Scientist: The target is a PAAR domain-containing protein from Pseudomonadota.

Its sequence is: MFGPDNKAAIRLGDSTTHGGTVISATTRYVLHGIGVAKAGDMTHCPRCKGDYAILPTPHAATEEGITLAFEGTATACGATLIASFTR

The starting minibinder is: SLPNEHSFRVKSEEQFRILKAKAEEIARELGISPSKIRMEKVREPNGRLEFYIVAGVDPETAMEFFDRVDALQ

Predicted starting complex, target first:
Amino acid sequence: MFGPDNKAAIRLGDSTTHGGTVISATTRYVLHGIGVAKAGDMTHCPRCKGDYAILPTPHAATEEGITLAFEGTATACGATLIASFTR
Amino acid sequence: SLPNEHSFRVKSEEQFRILKAKAEEIARELGISPSKIRMEKVREPNGRLEFYIVAGVDPETAMEFFDRVDALQ
């Protein structure tokens, strides 16, 4: 299952367009041994100097009503998530 | 771990026991060979016992499988 436009899932350690990093991944999904993130999981952003939550992805798969994060999902600081996972 | 192996943490030991037959049924509906699906019980370093369903199929199929399994919990 994938997000809108068939984008890859975001996992712990993935990058952001601000040069940031996904620093939490609290879902029960594990792909290639690395946990998948969801809305509310945190990124660290060196450009914006802080930790910023991953925002909901409309129409994406959910875990108990919370949307999973996919490539292109925004963070609270305006960054966009970049998946390292390939299909 | 194997290159195309993915897992999903089950909420409890009780659900782990219940889901075995249902997971096999869902796998068949999705065309997944039973040999690609297994249940794992893992003791973590902190002593906590965690329960996983493991699927050795492509990530897209694995995510759909786990989503259907999760809907049963």
């Amino acid at each position: 299952m994938f997000g809108p436009d068939n984008k890859a899932a975001i996992r712990l350690g993935d990058s952001t367009t601000h040069g940031g990093t996904v620093i939490s991944a609290t879902t029960r999904y594990v792909l290639h041994g690395i946990g998948v993130a969801k809305a509310g999981d945190m990124t660290h952003c060196p450009r914006c100097k802080g930790d910023y939550a991953i925002l909901p992805t409309p129409h994406a798969a959910t875990e108990e009503g919370i949307t999973l994060a996919f490539e292109g999902t925004a963070t609270a600081c305006g960054a966009t998530l970049i998946a390292s996972f390939t299909r | 771990s194997l290159p195309n192996e993915h897992s999903f943490r089950v909420k409890s030991e009780e659900q782990f026991r219940i889901l075995k037959a249902k997971a096999e049924e869902i796998a068949r509906e999705l065309g997944i060979s039973p040999s690609k699906i297994r249940m794992e019980k893992v003791r973590e370093p902190n002593g906590r016992l965690e329960f996983y369903i493991v699927a050795g199929v492509d990530p897209e199929t694995a995510m759909e499988f786990f989503d259907r399994v999760d809907a049963l919990q």

All structures and binding effects here are computed predictions, not measurements.

Is mutating the binder's glutamate 60 to serine and aspartate 70 to tyrosine predicted to strengthen or weaken binding?

Colleague: To weaken it greatly, so the start remains the working design. On the binder's second helix, Glu60 forms a salt bridge with target Arg87, and Asp70 forms one with target Arg28. Removing both charges may be the cause, but the mutant has no reliable placement on the target to inspect.

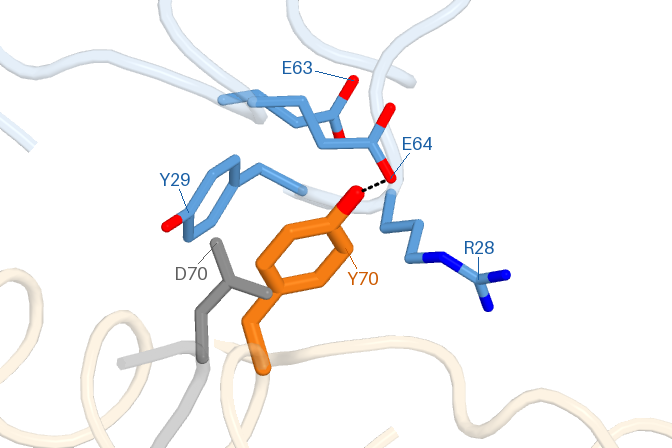
Aspartate 70 to tyrosine, with the old side chain gray, the new one orange, and target Arg28, Tyr29, Glu63 and Glu64 blue. Only one of the repeated predictions is pictured each time, with dashes for its possible hydrogen bonds; the text goes by what most predictions agree on, which may be fewer bonds.

Scientist: On the binder's first strand, is it favourable to change histidine 6 to asparagine, serine 7 to lysine and phenylalanine 8 to leucine?

Colleague: Yes, it is predicted to be favourable, and this becomes the working design. Asn6 stops packing against target His32 but keeps the hydrogen bond to its backbone. Lys7 adds packing to its backbone bond with target Val30, while Leu8 still rests on target Arg28 and Tyr29. Binder Pro3 loses its bond to target His32, but binder Pro59 now touches that residue, and binder Glu5 gains backbone bonds to target His32 and Gly33. The longer backbone pairing may help, though no single mutation can be credited.

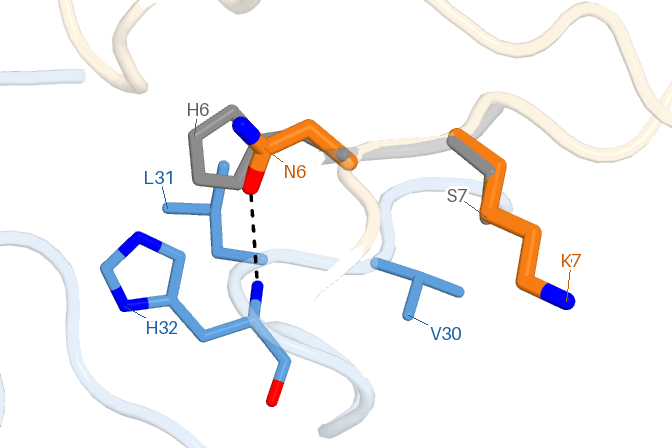
Histidine 6 to asparagine and serine 7 to lysine, beside target Val30, Leu31 and His32.

Scientist: How does lysine 7 to phenylalanine with proline 59 to asparagine rank against the working design?

Colleague: Far below it in predicted binding. Lys7 lies against target Val30, and Pro59 against target His32 and Phe85. A polar asparagine may suit those rings less than proline does, but the new contacts are too uncertain to tell.

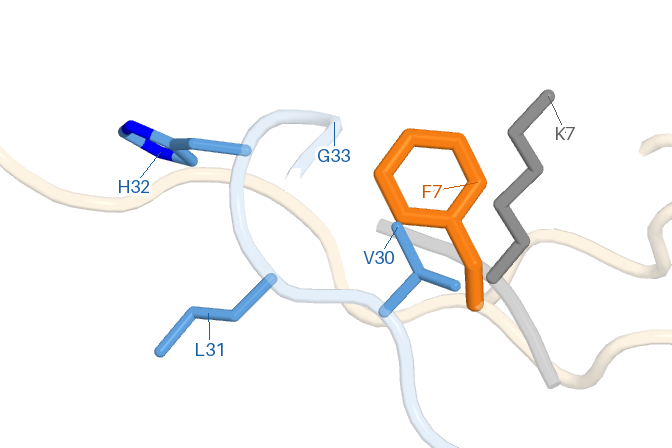
Lysine 7 to phenylalanine, near target Val30 through Gly33.

Scientist: Do lysine 7 to isoleucine, glutamate 60 to valine and glutamine 73 to tyrosine strengthen or weaken binding?

Colleague: They are predicted to weaken it sharply. Ile7 preserves the contacts with target Val30, Val60 still meets target Phe2 and adds Arg87, and Tyr73 gives up only a glancing contact with target Arg28. These contacts don't explain the drop.

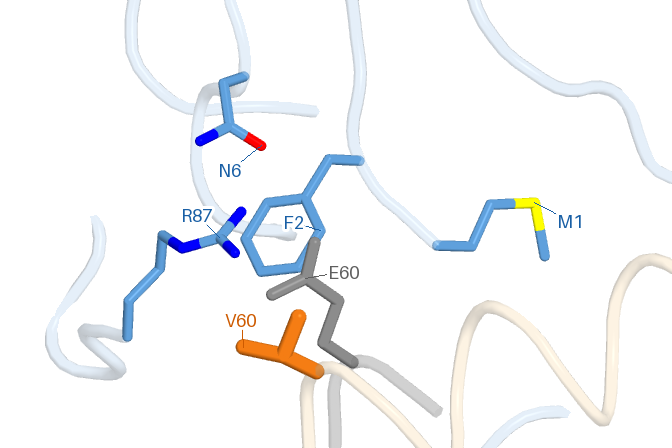
Glutamate 60 to valine, with target Met1, Phe2 and Arg87.

Scientist: Is combining arginine 9 to proline, proline 59 to asparagine and aspartate 70 to glutamate favourable?

Colleague: No, the prediction is strongly unfavourable, with no dependable bound structure. Binder Arg9 pairs its backbone with target Arg28. Proline lacks an amide hydrogen and fits strands poorly, so it may disrupt that pairing. Pro59's packing and Asp70's salt bridge are also at stake.

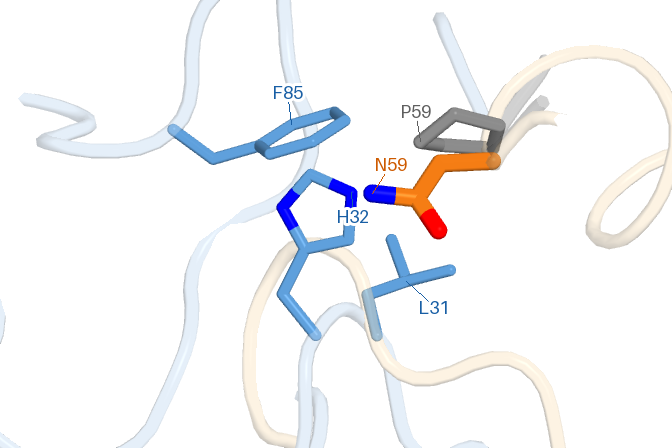
Proline 59 to asparagine, overlaid on the earlier pose beside target Leu31, His32 and Phe85.

Scientist: Where does glutamate 5 to isoleucine with lysine 7 to phenylalanine rank?

Colleague: Its computed binding is far below the working design's. The original residues pair through their backbones with target Val30, His32 and Gly33. The replacements could in principle do the same, but their placement is unresolved, and so is the cause.

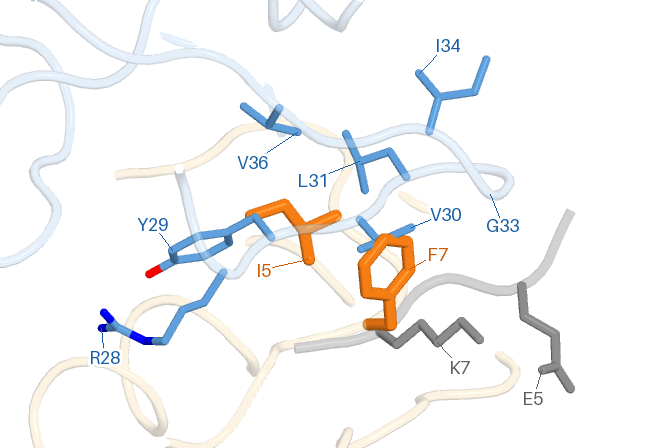
Lysine 7 to phenylalanine and glutamate 5 to isoleucine, overlaid on the earlier pose near target Val30, Leu31 and Gly33.

Scientist: Is binding stronger or weaker with arginine 9 to lysine and glutamine 73 to methionine?

Colleague: It is predicted to be weaker. Lys9 retains the positive charge, backbone bonds and packing at target Arg28, and Met73 only grazes that residue, as glutamine does. The contacts offer no clear reason.

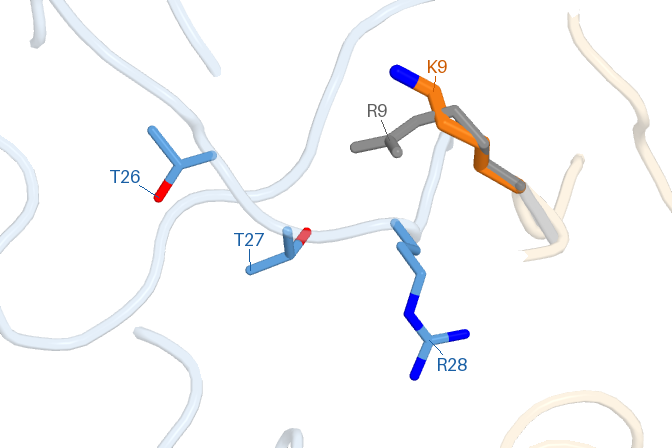
Arginine 9 to lysine, beside target Thr26, Thr27 and Arg28.

Scientist: Are lysine 7 to phenylalanine, proline 59 to asparagine and methionine 63 to aspartate favourable together?

Colleague: No, they are modelled as very unfavourable, without a settled binding position. Binder Met63 sits among target Met1, Tyr29 and Leu31, a hydrophobic patch where a charge should be costly. However, the other two mutations already fare badly without it.

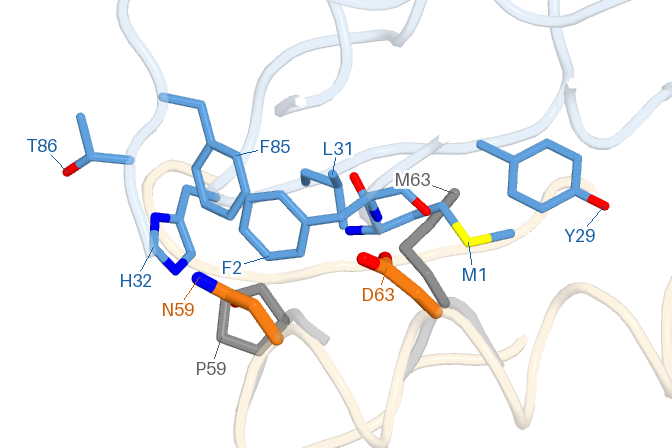
Methionine 63 to aspartate and proline 59 to asparagine, overlaid on the earlier pose near target Met1, Tyr29, Leu31 and Phe85.

Scientist: How does a mutant with asparagine 6 to aspartate, arginine 9 to proline and threonine 61 to arginine rank?

Colleague: Far below the working design in the predictions, and its contacts can't be trusted. Binder Thr61 has no lasting target contact, whereas Asn6 and Arg9 bond to the backbones of target His32 and Arg28, respectively. That makes the strand mutations the likelier cause.

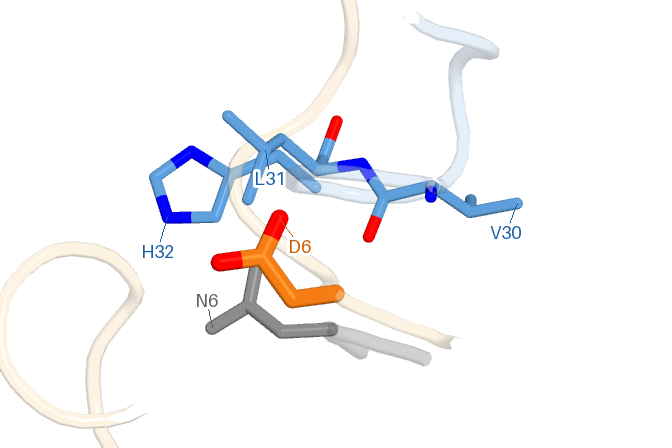
Asparagine 6 to aspartate, overlaid on the earlier pose beside target Val30, Leu31 and His32.

Scientist: Do glutamate 5 to aspartate, lysine 7 to glutamine and leucine 8 to phenylalanine strengthen or weaken binding?

Colleague: They are expected to weaken it severely. The old residues run along target Arg28 through Gly33, and the mutant has no convincing fit there. Phe8 is compatible with that surface in the starting binder, so its size is not a sufficient explanation.

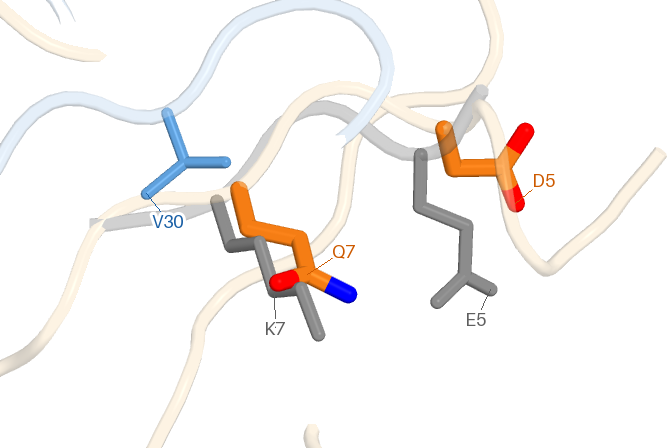
Lysine 7 to glutamine and glutamate 5 to aspartate, with target Val30.

Scientist: Is lysine 11 to leucine with glutamate 60 to aspartate a favourable change?

Colleague: No, it is computed to be highly unfavourable. Leu11 still touches target Arg28 and removes a positive charge beside it, but loses the salt bridge to target Glu64. Binder Arg9 also loses a hydrogen bond to target Arg28. Asp60 gains a salt bridge with target Arg87, apparently too little to compensate.

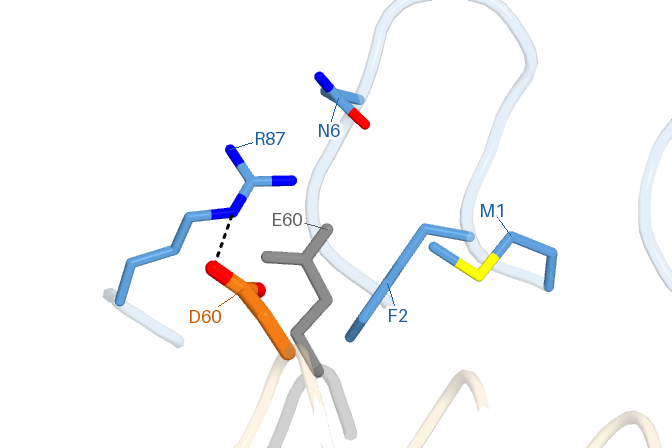
Glutamate 60 to aspartate, with target Met1, Phe2 and Arg87.

Scientist: Where do lysine 7 to histidine, leucine 8 to glutamate and arginine 9 to leucine place the binder?

Colleague: Far below the working design in modelled binding. These positions are the middle of the strand facing target Arg28 through Val30. Glutamate may be a poor substitute for leucine's nonpolar packing, though no clear bound arrangement emerges to confirm it.

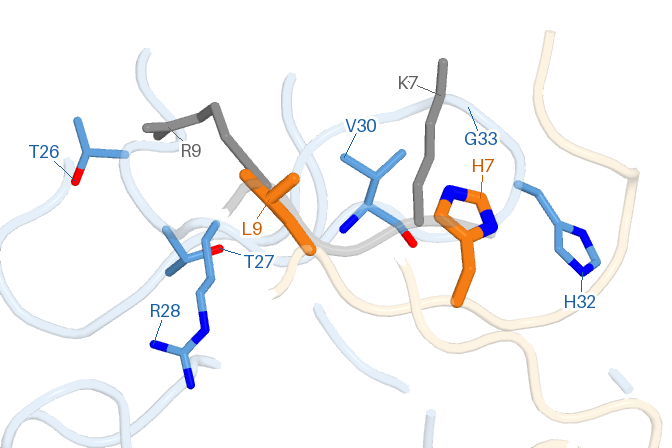
Lysine 7 to histidine and arginine 9 to leucine, near target Arg28, Val30 and His32.

Scientist: Does binding strengthen or weaken with proline 59 to arginine, phenylalanine 66 to leucine and aspartate 70 to tyrosine?

Colleague: It is predicted to weaken greatly, leaving the binder's position uncertain. Pro59 normally meets target His32 and Phe85, Phe66 meets target Tyr29, and Asp70 pairs with target Arg28. Altering them together probably disturbs much of the helix's binding face.

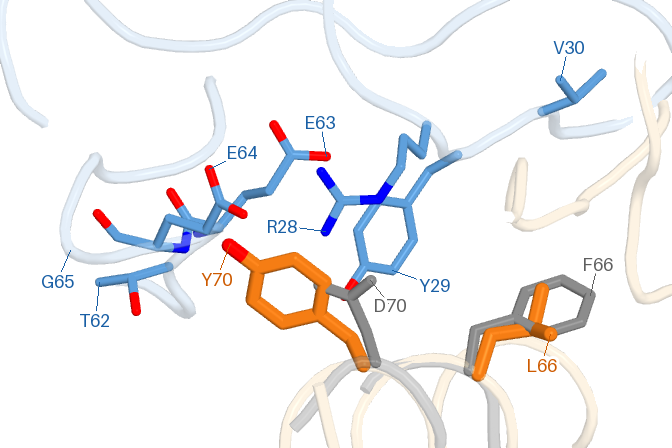
Aspartate 70 to tyrosine and phenylalanine 66 to leucine, overlaid on the earlier pose near target Arg28, Tyr29 and Glu63.

Scientist: Is alanine 21 to glutamate with aspartate 67 to leucine favourable?

Colleague: Yes, it is predicted to be strongly favourable, and both mutations enter the working design. Binder Asp67 only brushes target Tyr29, Ala61 and Thr62, while Leu67 packs against that tyrosine and alanine. Binder Asp70 gains a hydrogen bond to target Tyr29, and binder Lys11 adds packing with target Glu64. Replacing a charge with a hydrophobic side chain on this largely nonpolar patch plausibly explains the gain. Position 21, on the first helix, has no stable target contact either way, but an indirect contribution remains possible.

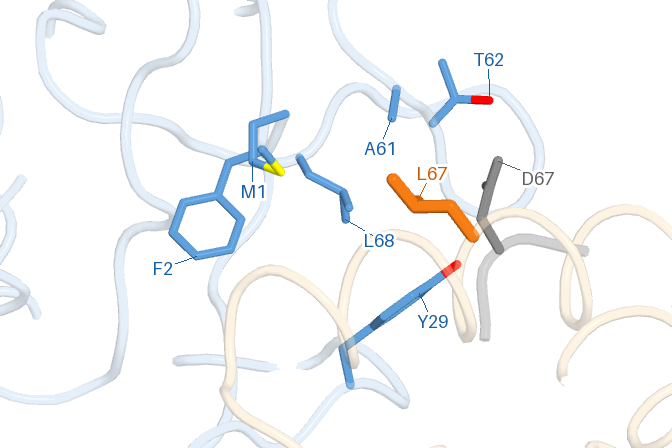
Aspartate 67 to leucine, with target Tyr29, Ala61 and Thr62.

Scientist: How do asparagine 4 to threonine, glutamate 64 to aspartate and phenylalanine 66 to isoleucine, all in the binder, rank together?

Colleague: About level in predicted binding, so the working design stays as it is. Thr4 loses faint contacts with target His32 and Gly33, and binder position 64 makes no persistent contact before or after. Ile66 still rests on target Tyr29, suggesting that this contact doesn't require an aromatic ring.

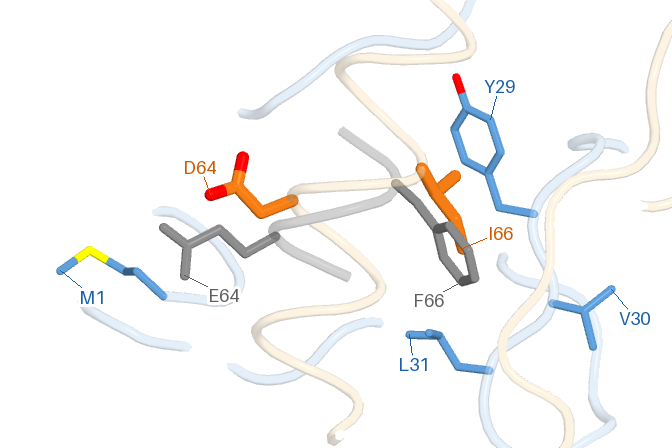
Binder phenylalanine 66 to isoleucine and glutamate 64 to aspartate, with target Met1, Tyr29 and Leu31.

Scientist: Do arginine 9 to glutamine and proline 59 to methionine strengthen or weaken binding?

Colleague: They are predicted to weaken it. Gln9 keeps the backbone pairing with target Arg28 but loses a further hydrogen bond to it. Met59 retains target His32 and Phe85 and adds Leu31. The lost bond, or the loss of proline's rigidity, may outweigh that extra packing.

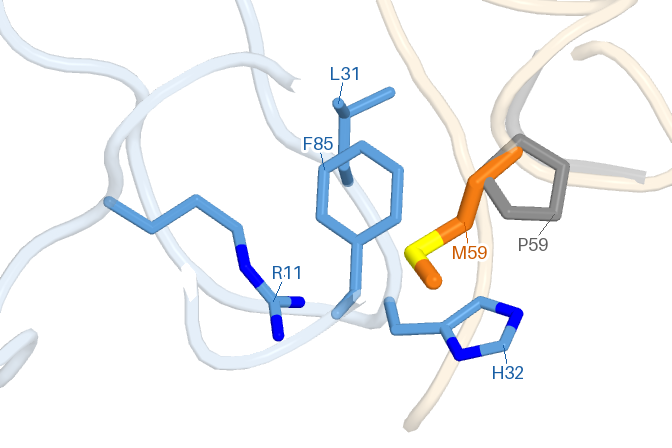
Proline 59 to methionine, with target Leu31, His32 and Phe85.

Scientist: Is it favourable to change proline 3 to isoleucine, glutamate 5 to lysine and asparagine 6 to aspartate?

Colleague: No, it is expected to be very unfavourable. Pro3 only skims target His32 and Gly33, while Glu5 and Asn6 hydrogen-bond to that loop's backbone. Rearranging the charges here might upset the fit, but there is no trustworthy complex to check.

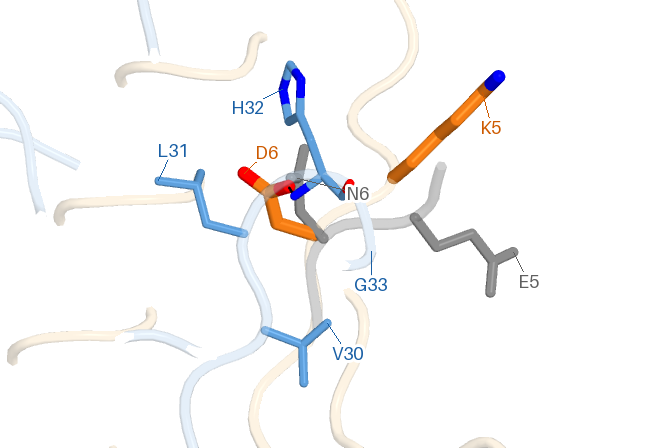
Asparagine 6 to aspartate and glutamate 5 to lysine, near target Val30 through Gly33.

Scientist: Where does the mutant with leucine 8 to tyrosine, arginine 9 to valine and leucine 67 to arginine rank?

Colleague: Below the working design in computed binding. Tyr8 and Val9 preserve the strand's contacts, but Arg67 loses target Tyr29 while keeping Ala61. Binder Asp70 also loses its salt bridge to target Arg28 and hydrogen bond to target Tyr29. Those losses probably outweigh gains such as a backbone bond between binder Pro3 and target Gly33.

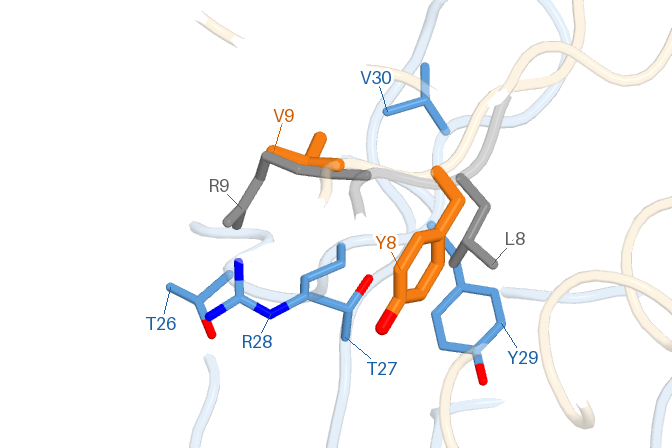
Arginine 9 to valine and leucine 8 to tyrosine, along target Thr26 through Val30.

Scientist: Which design is best overall?

Colleague: The one carrying histidine 6 to asparagine, serine 7 to lysine, phenylalanine 8 to leucine, alanine 21 to glutamate and aspartate 67 to leucine. Its predicted binding is far better than the start's, and its interface is modelled with confidence.

Its sequence is: SLPNENKLRVKSEEQFRILKEKAEEIARELGISPSKIRMEKVREPNGRLEFYIVAGVDPETAMEFFLRVDALQ

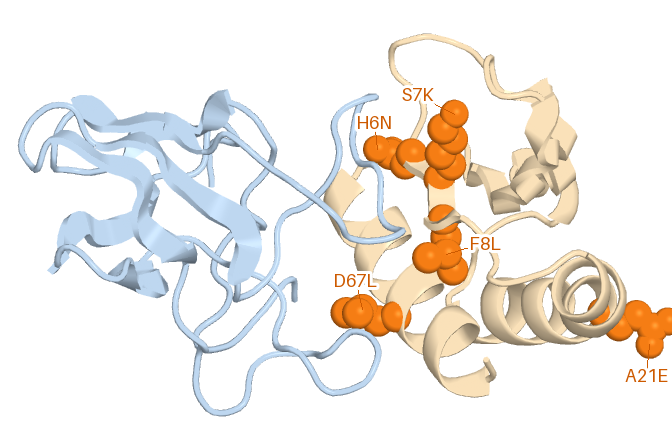
The whole final complex, with the target pale blue, the binder pale orange and side chains that differ from the start as orange spheres.

Scientist: What does this target want from a binder?

Colleague: The predictions favour backbone pairing between binder positions 5 to 9 and the target loop from Arg28 to Gly33. The favoured combination is Glu5, a small neutral Asn6 bonding to target His32, a long Lys7 over target Val30, a nonpolar Leu8 against target Tyr29, and Arg9 alongside target Arg28.

They also favour a hydrophobic face on the second helix: Pro59 against target His32 and Phe85, Met63 against target Phe2, Tyr29 and Leu31, phenylalanine or isoleucine at 66 against target Tyr29, and Leu67 across target Tyr29 and Ala61. Complementary charges complete the interface, with binder Lys11 meeting target Glu64 and binder Asp70 meeting target Arg28.

The predictions disfavour mutants that put proline in the strand, place a charge at 8, 63 or 67, replace Pro59 or Glu60, or remove those salt bridges. Because the mutations come in groups, each single-position preference remains an inference.